# Designing a minibinder against a DNA breaking-rejoining protein

The target is a DNA breaking-rejoining protein from Alphaproteobacteria.

Target sequence: MTRVWTSVAIALLAAMPAFAGDLRTETVHFPARQSGTTISDSIKGYQSVAYELGAAQGQTMVVDFATSNPSAYFNVYAPGKGPGDAAMYVGAASGNRFEGTLPAAGDYTVSVYLYRSAARRDEVADYTLDIGIDR

Starting minibinder sequence: DEEFEDFVRLAKEDYPDDEEAQELAKQLENAEDDREQEQAFIELAKRLLKNPEKMTPRLIQAFAQIVSTVNYDEKASDDFVDVMEDFLEVIKKR

All structures and binding outcomes described here are computed, and none has been measured.

## Helices 4 and 5 and their neighbours

Mutant 1 takes the starting design as its template and swaps Glu3 to Asp and Val67 to Pro. It is predicted to bind far worse. In the template, Glu3 only grazes target Ala86, while Val67 in helix 4 rests against target Tyr115. The mutant has no reliably modelled complex. Proline lacks the backbone hydrogen that a helix needs, so damage to helix 4 is a plausible cause.

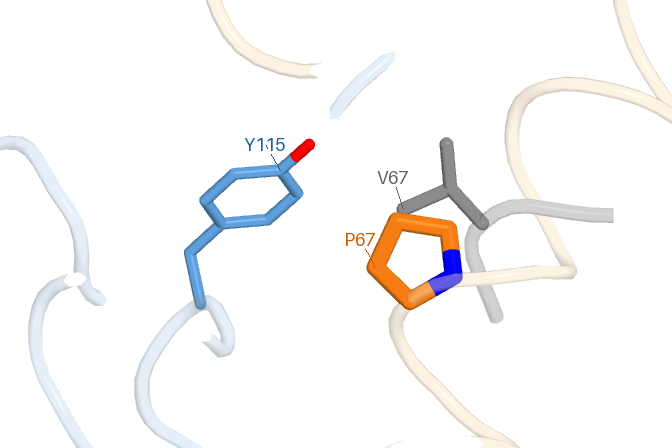
Binder Val67 to Pro beside target Tyr115, with the old side chain gray, the new one orange and the target blue. Each close-up shows one of several predicted models, with close polar atoms joined by dashes; the description keeps to bonds found in a majority of the models.

Mutant 2, Leu28 to Phe with Val81 to Leu, ranks worse. In helix 5, binder Val81 nestles against target Tyr115, Arg116 and Ser117. Leucine keeps the backbone hydrogen bond to Tyr115 but packs only against Arg116, suggesting that a longer side chain fits less well. Binder position 28 also loses its faint contact with target Trp5.

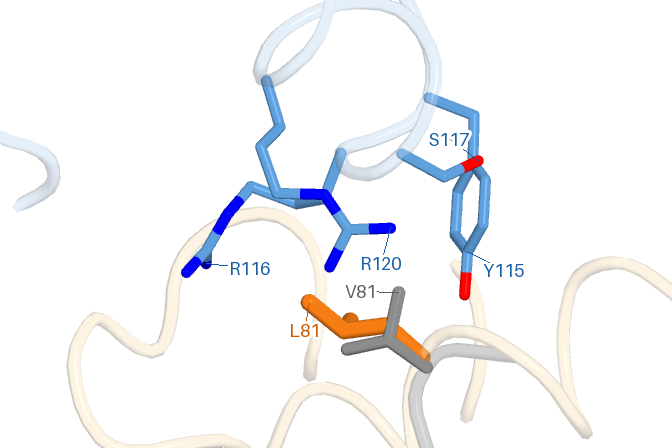
Binder Val81 to Leu with target Tyr115, Arg116, Ser117 and Arg120.

Mutant 3 combines Ala76 to His, Glu85 to Asp and Lys92 to Pro, and is a far poorer predicted binder. In the template, Ala76 skims target Arg116, Glu85 bonds to target Ser117 and Arg121, and Lys92 hydrogen-bonds to target Tyr73 and the Pro70 backbone. The mutant cannot be placed with confidence. A shorter acid and a helical proline could both disturb helix 5's contacts.

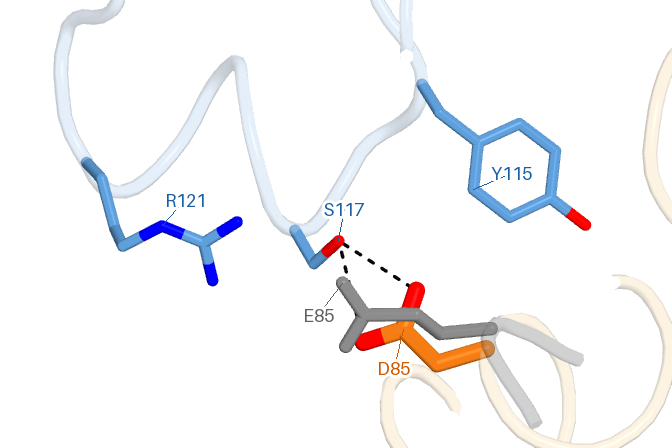
Binder Glu85 to Asp with target Tyr115, Ser117 and Arg121.

In mutant 4, Gln61 to Ile and Glu74 to Lys are together expected to hurt. Isoleucine has no polar group to keep the hydrogen bond from binder Gln61 to target Ser94. In the binder's loop, position 74 trades packing against target Phe19 for a backbone hydrogen bond to target Arg116. Either loss could matter.

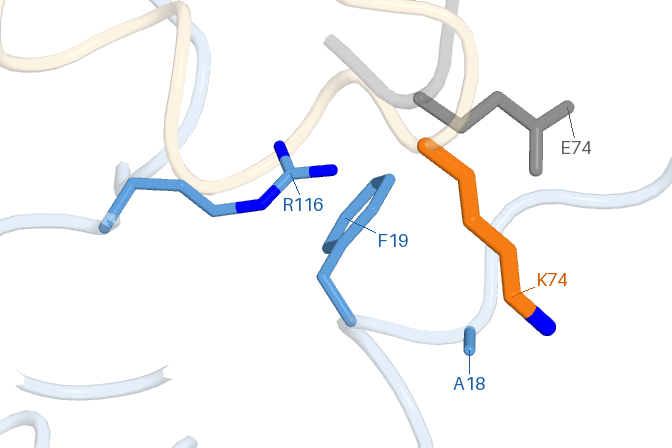
Binder Glu74 to Lys with target Ala18, Phe19 and Arg116.

Mutant 5 carries Val67 to Arg, Met84 to Leu and Ile91 to Met, a set predicted to diminish binding. The arginine reaches target Tyr73 as well as Tyr115, but binder Leu84 only brushes Tyr115, and position 91 loses its light touch on target Ala92 and Ala93. The binder shifts, and its Ser68 loses a hydrogen bond to target Asn75. Arginine may be too large for valine's place.

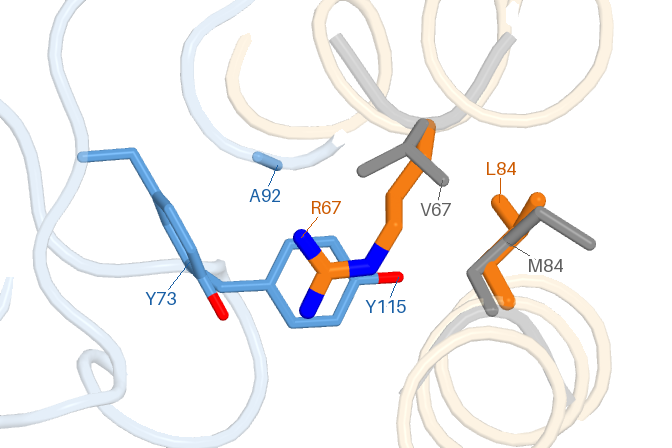
Binder Val67 to Arg and Met84 to Leu with target Tyr73, Ala92 and Tyr115.

## The rim of the interface

Mutant 6 swaps Glu32 to Lys and Phe80 to Tyr. It is predicted to bind better and becomes the template. Binder position 32 has no lasting target contact with either charge, and position 80 gains only a glancing one with target Tyr115. Binder Ile60 even loses its packing against target Ala93, so the contacts do not explain the gain.

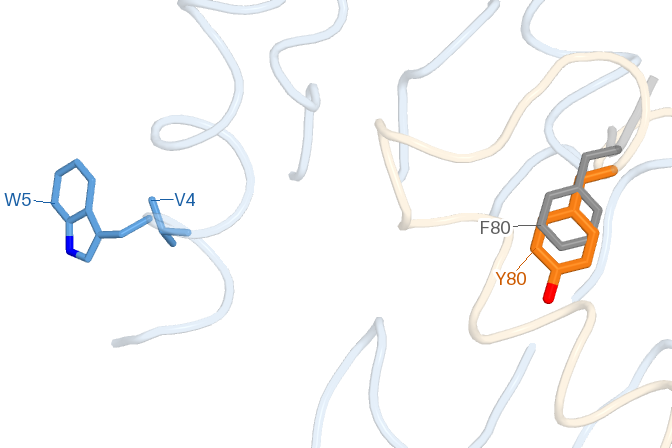
Binder Phe80 to Tyr with target Val4 and Trp5.

Mutant 7 adds Phe4 to Tyr, Ala31 to Thr and Thr69 to Lys. The combination is predicted to boost binding, and all three join the template. None of the new side chains holds a steady target contact, and the old Thr69 only grazes target Gly84 and Asp85.

Elsewhere, binder Ile60, Ser68 and Asp78 gain packing against target Ala93, Val90 and Arg120, respectively. Binder Gln61 loses its hydrogen bond to target Ser94, and binder Ala64 and Gln65 lose some packing. The benefit may be indirect, and no single swap can be credited.

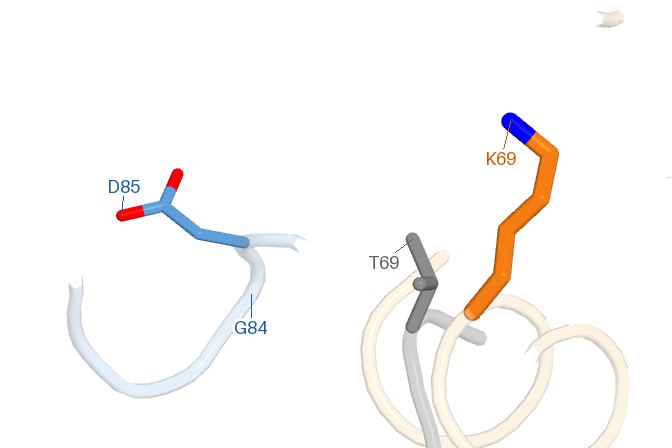
Binder Thr69 to Lys with target Gly84 and Asp85.

## The end of helix 4, the loop and helix 5

Mutant 8, Asp73 to Asn with Ala76 to Phe, ranks worse than the new template. Both loop positions keep their backbone hydrogen bonds to target Arg116. Helix 4 gains contacts near its end, but binder Ile60, Ser68 and Asn71 lose theirs with target Ala93, Asn75 and Tyr115, respectively. The loop's side chains may influence how the neighbouring helix sits.

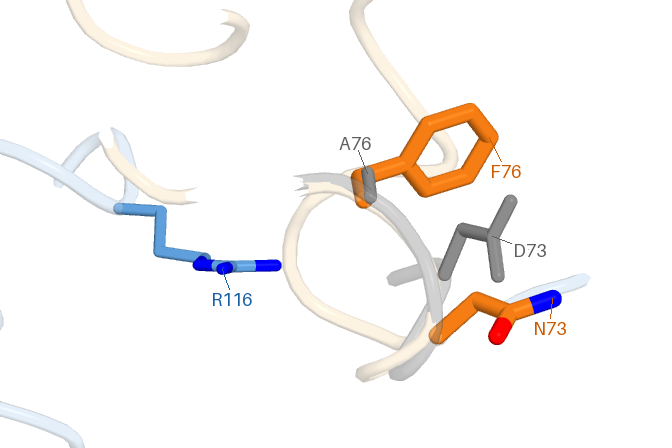
Binder Asp73 to Asn and Ala76 to Phe with target Arg116.

Mutant 9 swaps Asp78 to Glu, Asp82 to Tyr and Leu88 to Thr, and is predicted to bind far worse. Binder Asp78 forms salt bridges with target Arg116 and Arg120, whereas glutamate keeps only the latter. The uncharged tyrosine at binder position 82 forfeits that position's bridge to Arg120. Binder Thr88 still meets target Tyr73 and hydrogen-bonds to Tyr115, but leaves target Ala92 and Ala93. Charge pairing and nonpolar packing probably both suffer.

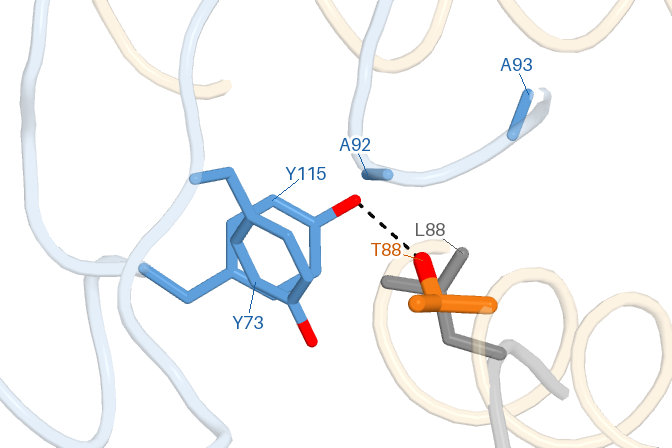
Binder Leu88 to Thr with target Tyr73, Ala92, Ala93 and Tyr115.

In mutant 10, Tyr72 to Phe, Leu88 to Lys and Lys92 to Ile are expected to hurt greatly. Without its hydroxyl, the binder's ring at 72 keeps target Pro83 and gains Tyr113, but loses Phe19 and Gly84. Binder Lys88 moves from leucine's largely nonpolar patch to target Ser71 and Tyr115. Binder Ile92 offers packing, but cannot reproduce lysine's hydrogen bonds to target Pro70 and Tyr73.

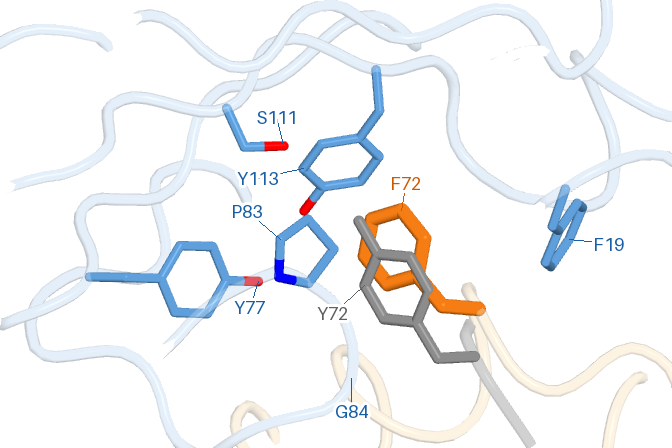
Binder Tyr72 to Phe with target residues including Phe19, Pro83, Gly84 and Tyr113.

Mutant 11, with Asn71 to Asp, Glu74 to Pro and Phe87 to Leu, is a poorer predicted binder. Binder Asp71 keeps the hydrogen bond to the target's Arg116 backbone but no longer lies against target Tyr113 and Tyr115. A charge may suit those rings less well than a neutral amide. Binder position 74 moves from target Ala18 to Phe19, while position 87 has no steady contact either way.

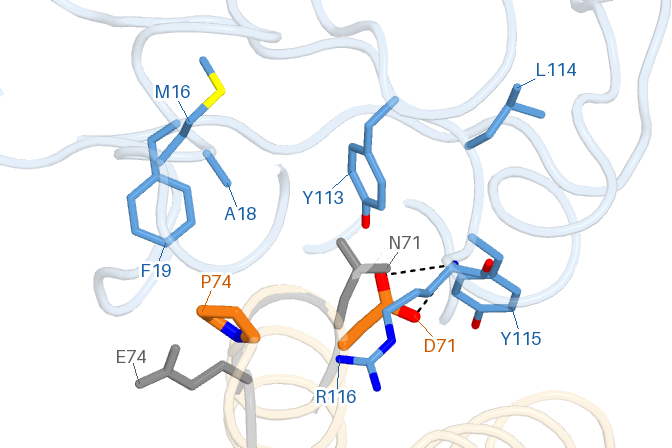
Binder Asn71 to Asp and Glu74 to Pro with target residues including Ala18, Phe19, Tyr113, Tyr115 and Arg116.

Mutant 12 brings together Tyr72 to Phe, Asp78 to Asn and Leu88 to Tyr, and ranks far worse. Asparagine resembles aspartate in shape but has no charge, and binder position 78 loses its salt bridges with target Arg116 and Arg120. Binder Phe72 again trades target Phe19 for Tyr113, and binder Tyr88 trades target Ala93 for Tyr115. The missing charge is a likely contributor, though it is not tested alone.

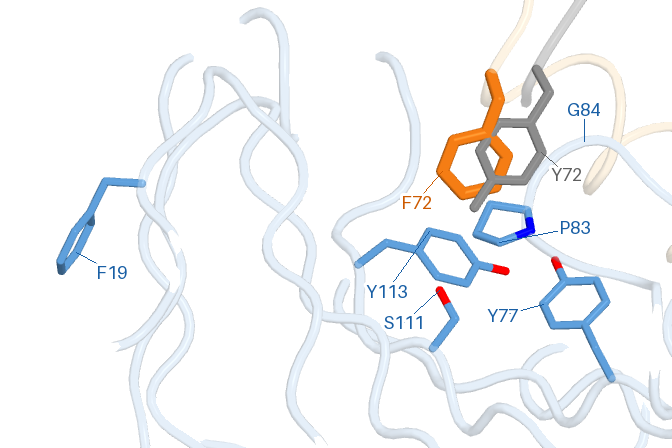
Binder Tyr72 to Phe among target Phe19, Tyr77, Pro83, Gly84, Ser111 and Tyr113.

Asn71 to Lys and Tyr72 to His, in mutant 13, are predicted to diminish binding sharply. The template's Asn71 sits against target Tyr113 and Tyr115, and its Tyr72 covers target Phe19, Pro83 and Gly84. No trustworthy complex emerges, so the new contacts are unknown. A long, charged side chain and a smaller, more polar ring may both fit this surface badly.

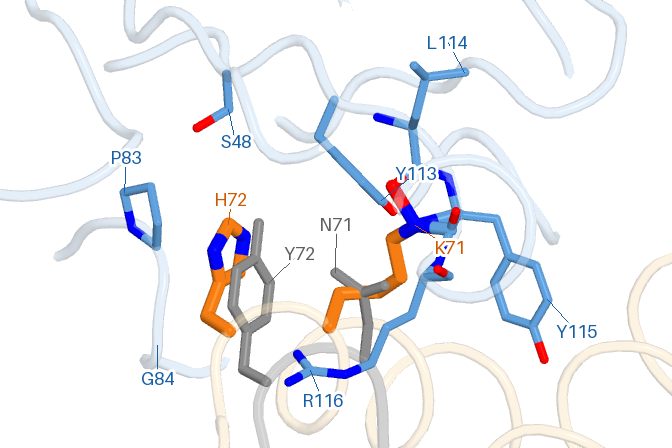
Binder Asn71 to Lys and Tyr72 to His with target residues including Pro83, Gly84, Tyr113 and Tyr115.

Mutant 14 pairs Asp82 to Gln with Met84 to Val and is a far poorer predicted binder. The neutral glutamine loses the salt bridge to target Arg120, while the valine makes fuller contact with target Tyr115 than methionine does. Taken with mutant 9, this suggests that the acid at binder position 82 matters, and that nearby packing does not readily replace it.

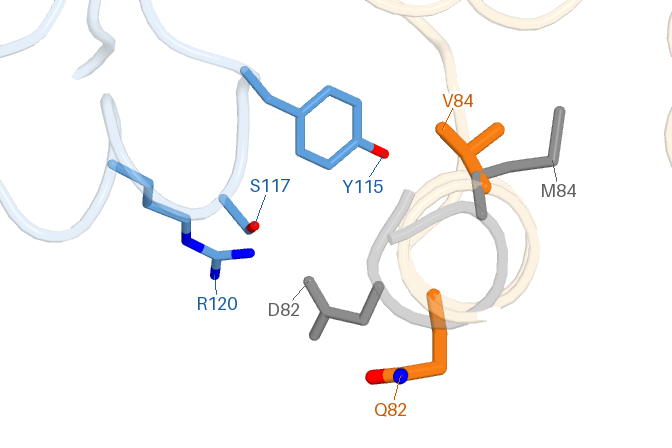
Binder Asp82 to Gln and Met84 to Val with target Tyr115, Ser117 and Arg120.

Mutant 15 swaps Phe63 to Val, Asp73 to Gly and Val81 to Pro. It is predicted to bind far worse. In the template, Phe63 only brushes target Ala93, while the backbones of binder Asp73 and Val81 hydrogen-bond to target Arg116 and Tyr115, respectively. The mutant's placement is too uncertain to read. Glycine may loosen the loop and proline may distort helix 5, putting those backbone bonds at risk.

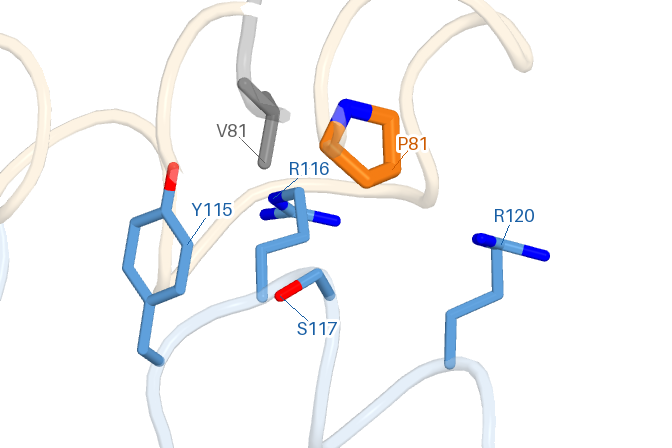
Binder Val81 to Pro with target Tyr115, Arg116, Ser117 and Arg120.

## Helix 4 beside target Val90 and Ala93

Mutant 16, Ile60 to Thr with Ala64 to Gly, ranks better and becomes the template. Threonine preserves isoleucine's packing against target Ala93. Binder Ala64 rests on target Val90, whereas glycine only skims Val90 and Ala93. Smaller side chains might let the helix settle more easily, but the contacts offer no clear explanation.

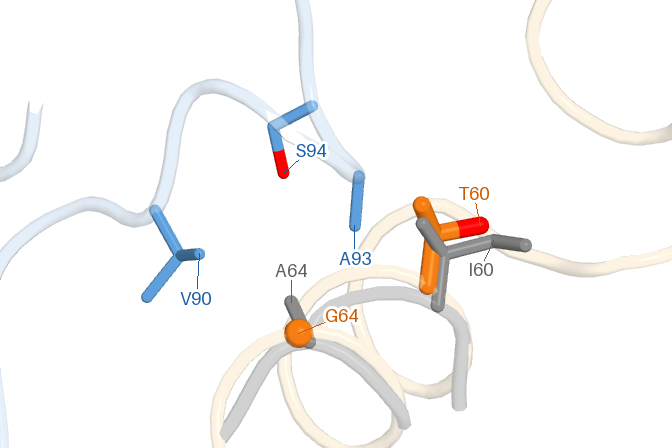
Binder Ile60 to Thr and Ala64 to Gly with target Val90, Ala93 and Ser94.

In mutant 17, Gln61 to Asn, Gln65 to Trp and Glu85 to Asp are expected to hurt. Binder Asn61 gains hydrogen bonds to target Ser94 and the Ala93 backbone. The tryptophan spreads over target Ala87, Tyr89, Val90 and Ala93, but loses glutamine's hydrogen bond to the Ala87 backbone. On helix 5, binder Asp85 still bonds to target Ser117 but loses Tyr115 and the salt bridge with Arg121, perhaps because it is too short. The new contacts apparently do not make up for the losses.

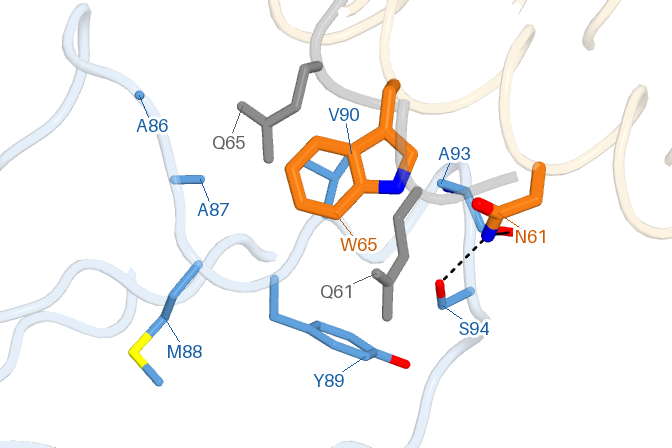
Binder Gln61 to Asn and Gln65 to Trp with target residues including Ala87, Tyr89, Val90, Ala93 and Ser94.

## The whole interface

The best design is mutant 16, which ranks far better than the start and has a confidently predicted interface. It carries Phe4 to Tyr, Ala31 to Thr, Glu32 to Lys, Ile60 to Thr, Ala64 to Gly, Thr69 to Lys and Phe80 to Tyr.

Final sequence: DEEYEDFVRLAKEDYPDDEEAQELAKQLENTKDDREQEQAFIELAKRLLKNPEKMTPRLTQAFGQIVSKVNYDEKASDDYVDVMEDFLEVIKKR

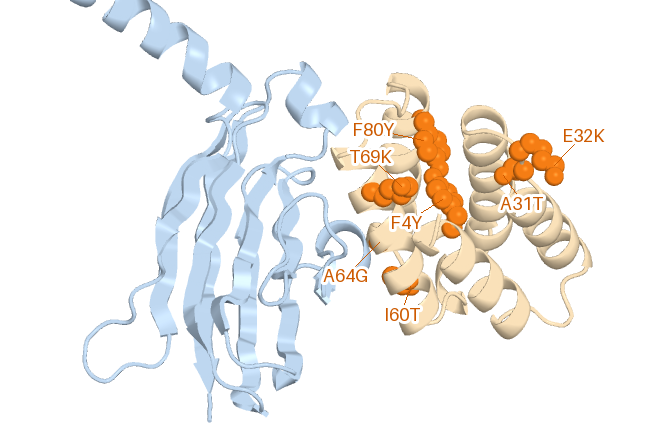
The final complex, with the target pale blue, the binder pale orange and the side chains that differ from the start as orange spheres.

The predictions favor a binder that surrounds target Tyr115 and Arg116 with helix 4, helix 5 and the loop between them. On the binder, this means compact nonpolar Val67 and Val81, a neutral amide at 71, and backbone hydrogen bonds from positions 70, 73, 76 and 81. Alongside runs an acidic face, with binder Asp78 and Asp82 meeting target Arg120, and the longer Glu85 reaching target Arg121.

Around that centre, the favored binder keeps Tyr72 on target Pro83 and Gly84, and Leu88 on target Tyr73, Ala92 and Ala93. Polar side chains supply hydrogen bonds: binder Gln65 to the target's Ala87 backbone, Ser68 to target Asn75, and Lys92 to target Pro70 and Tyr73.

The predictions disfavor proline in the contacting helices, removing the binder's acids at 78 or 82, shortening the one at 85, enlarging either valine, charging position 71, and replacing Tyr72 or Leu88. Every mutant carries several swaps, so these preferences are inferences. The combinations expected to help leave the central side chains alone, and either change residues with little target contact or place smaller ones at binder positions 60 and 64.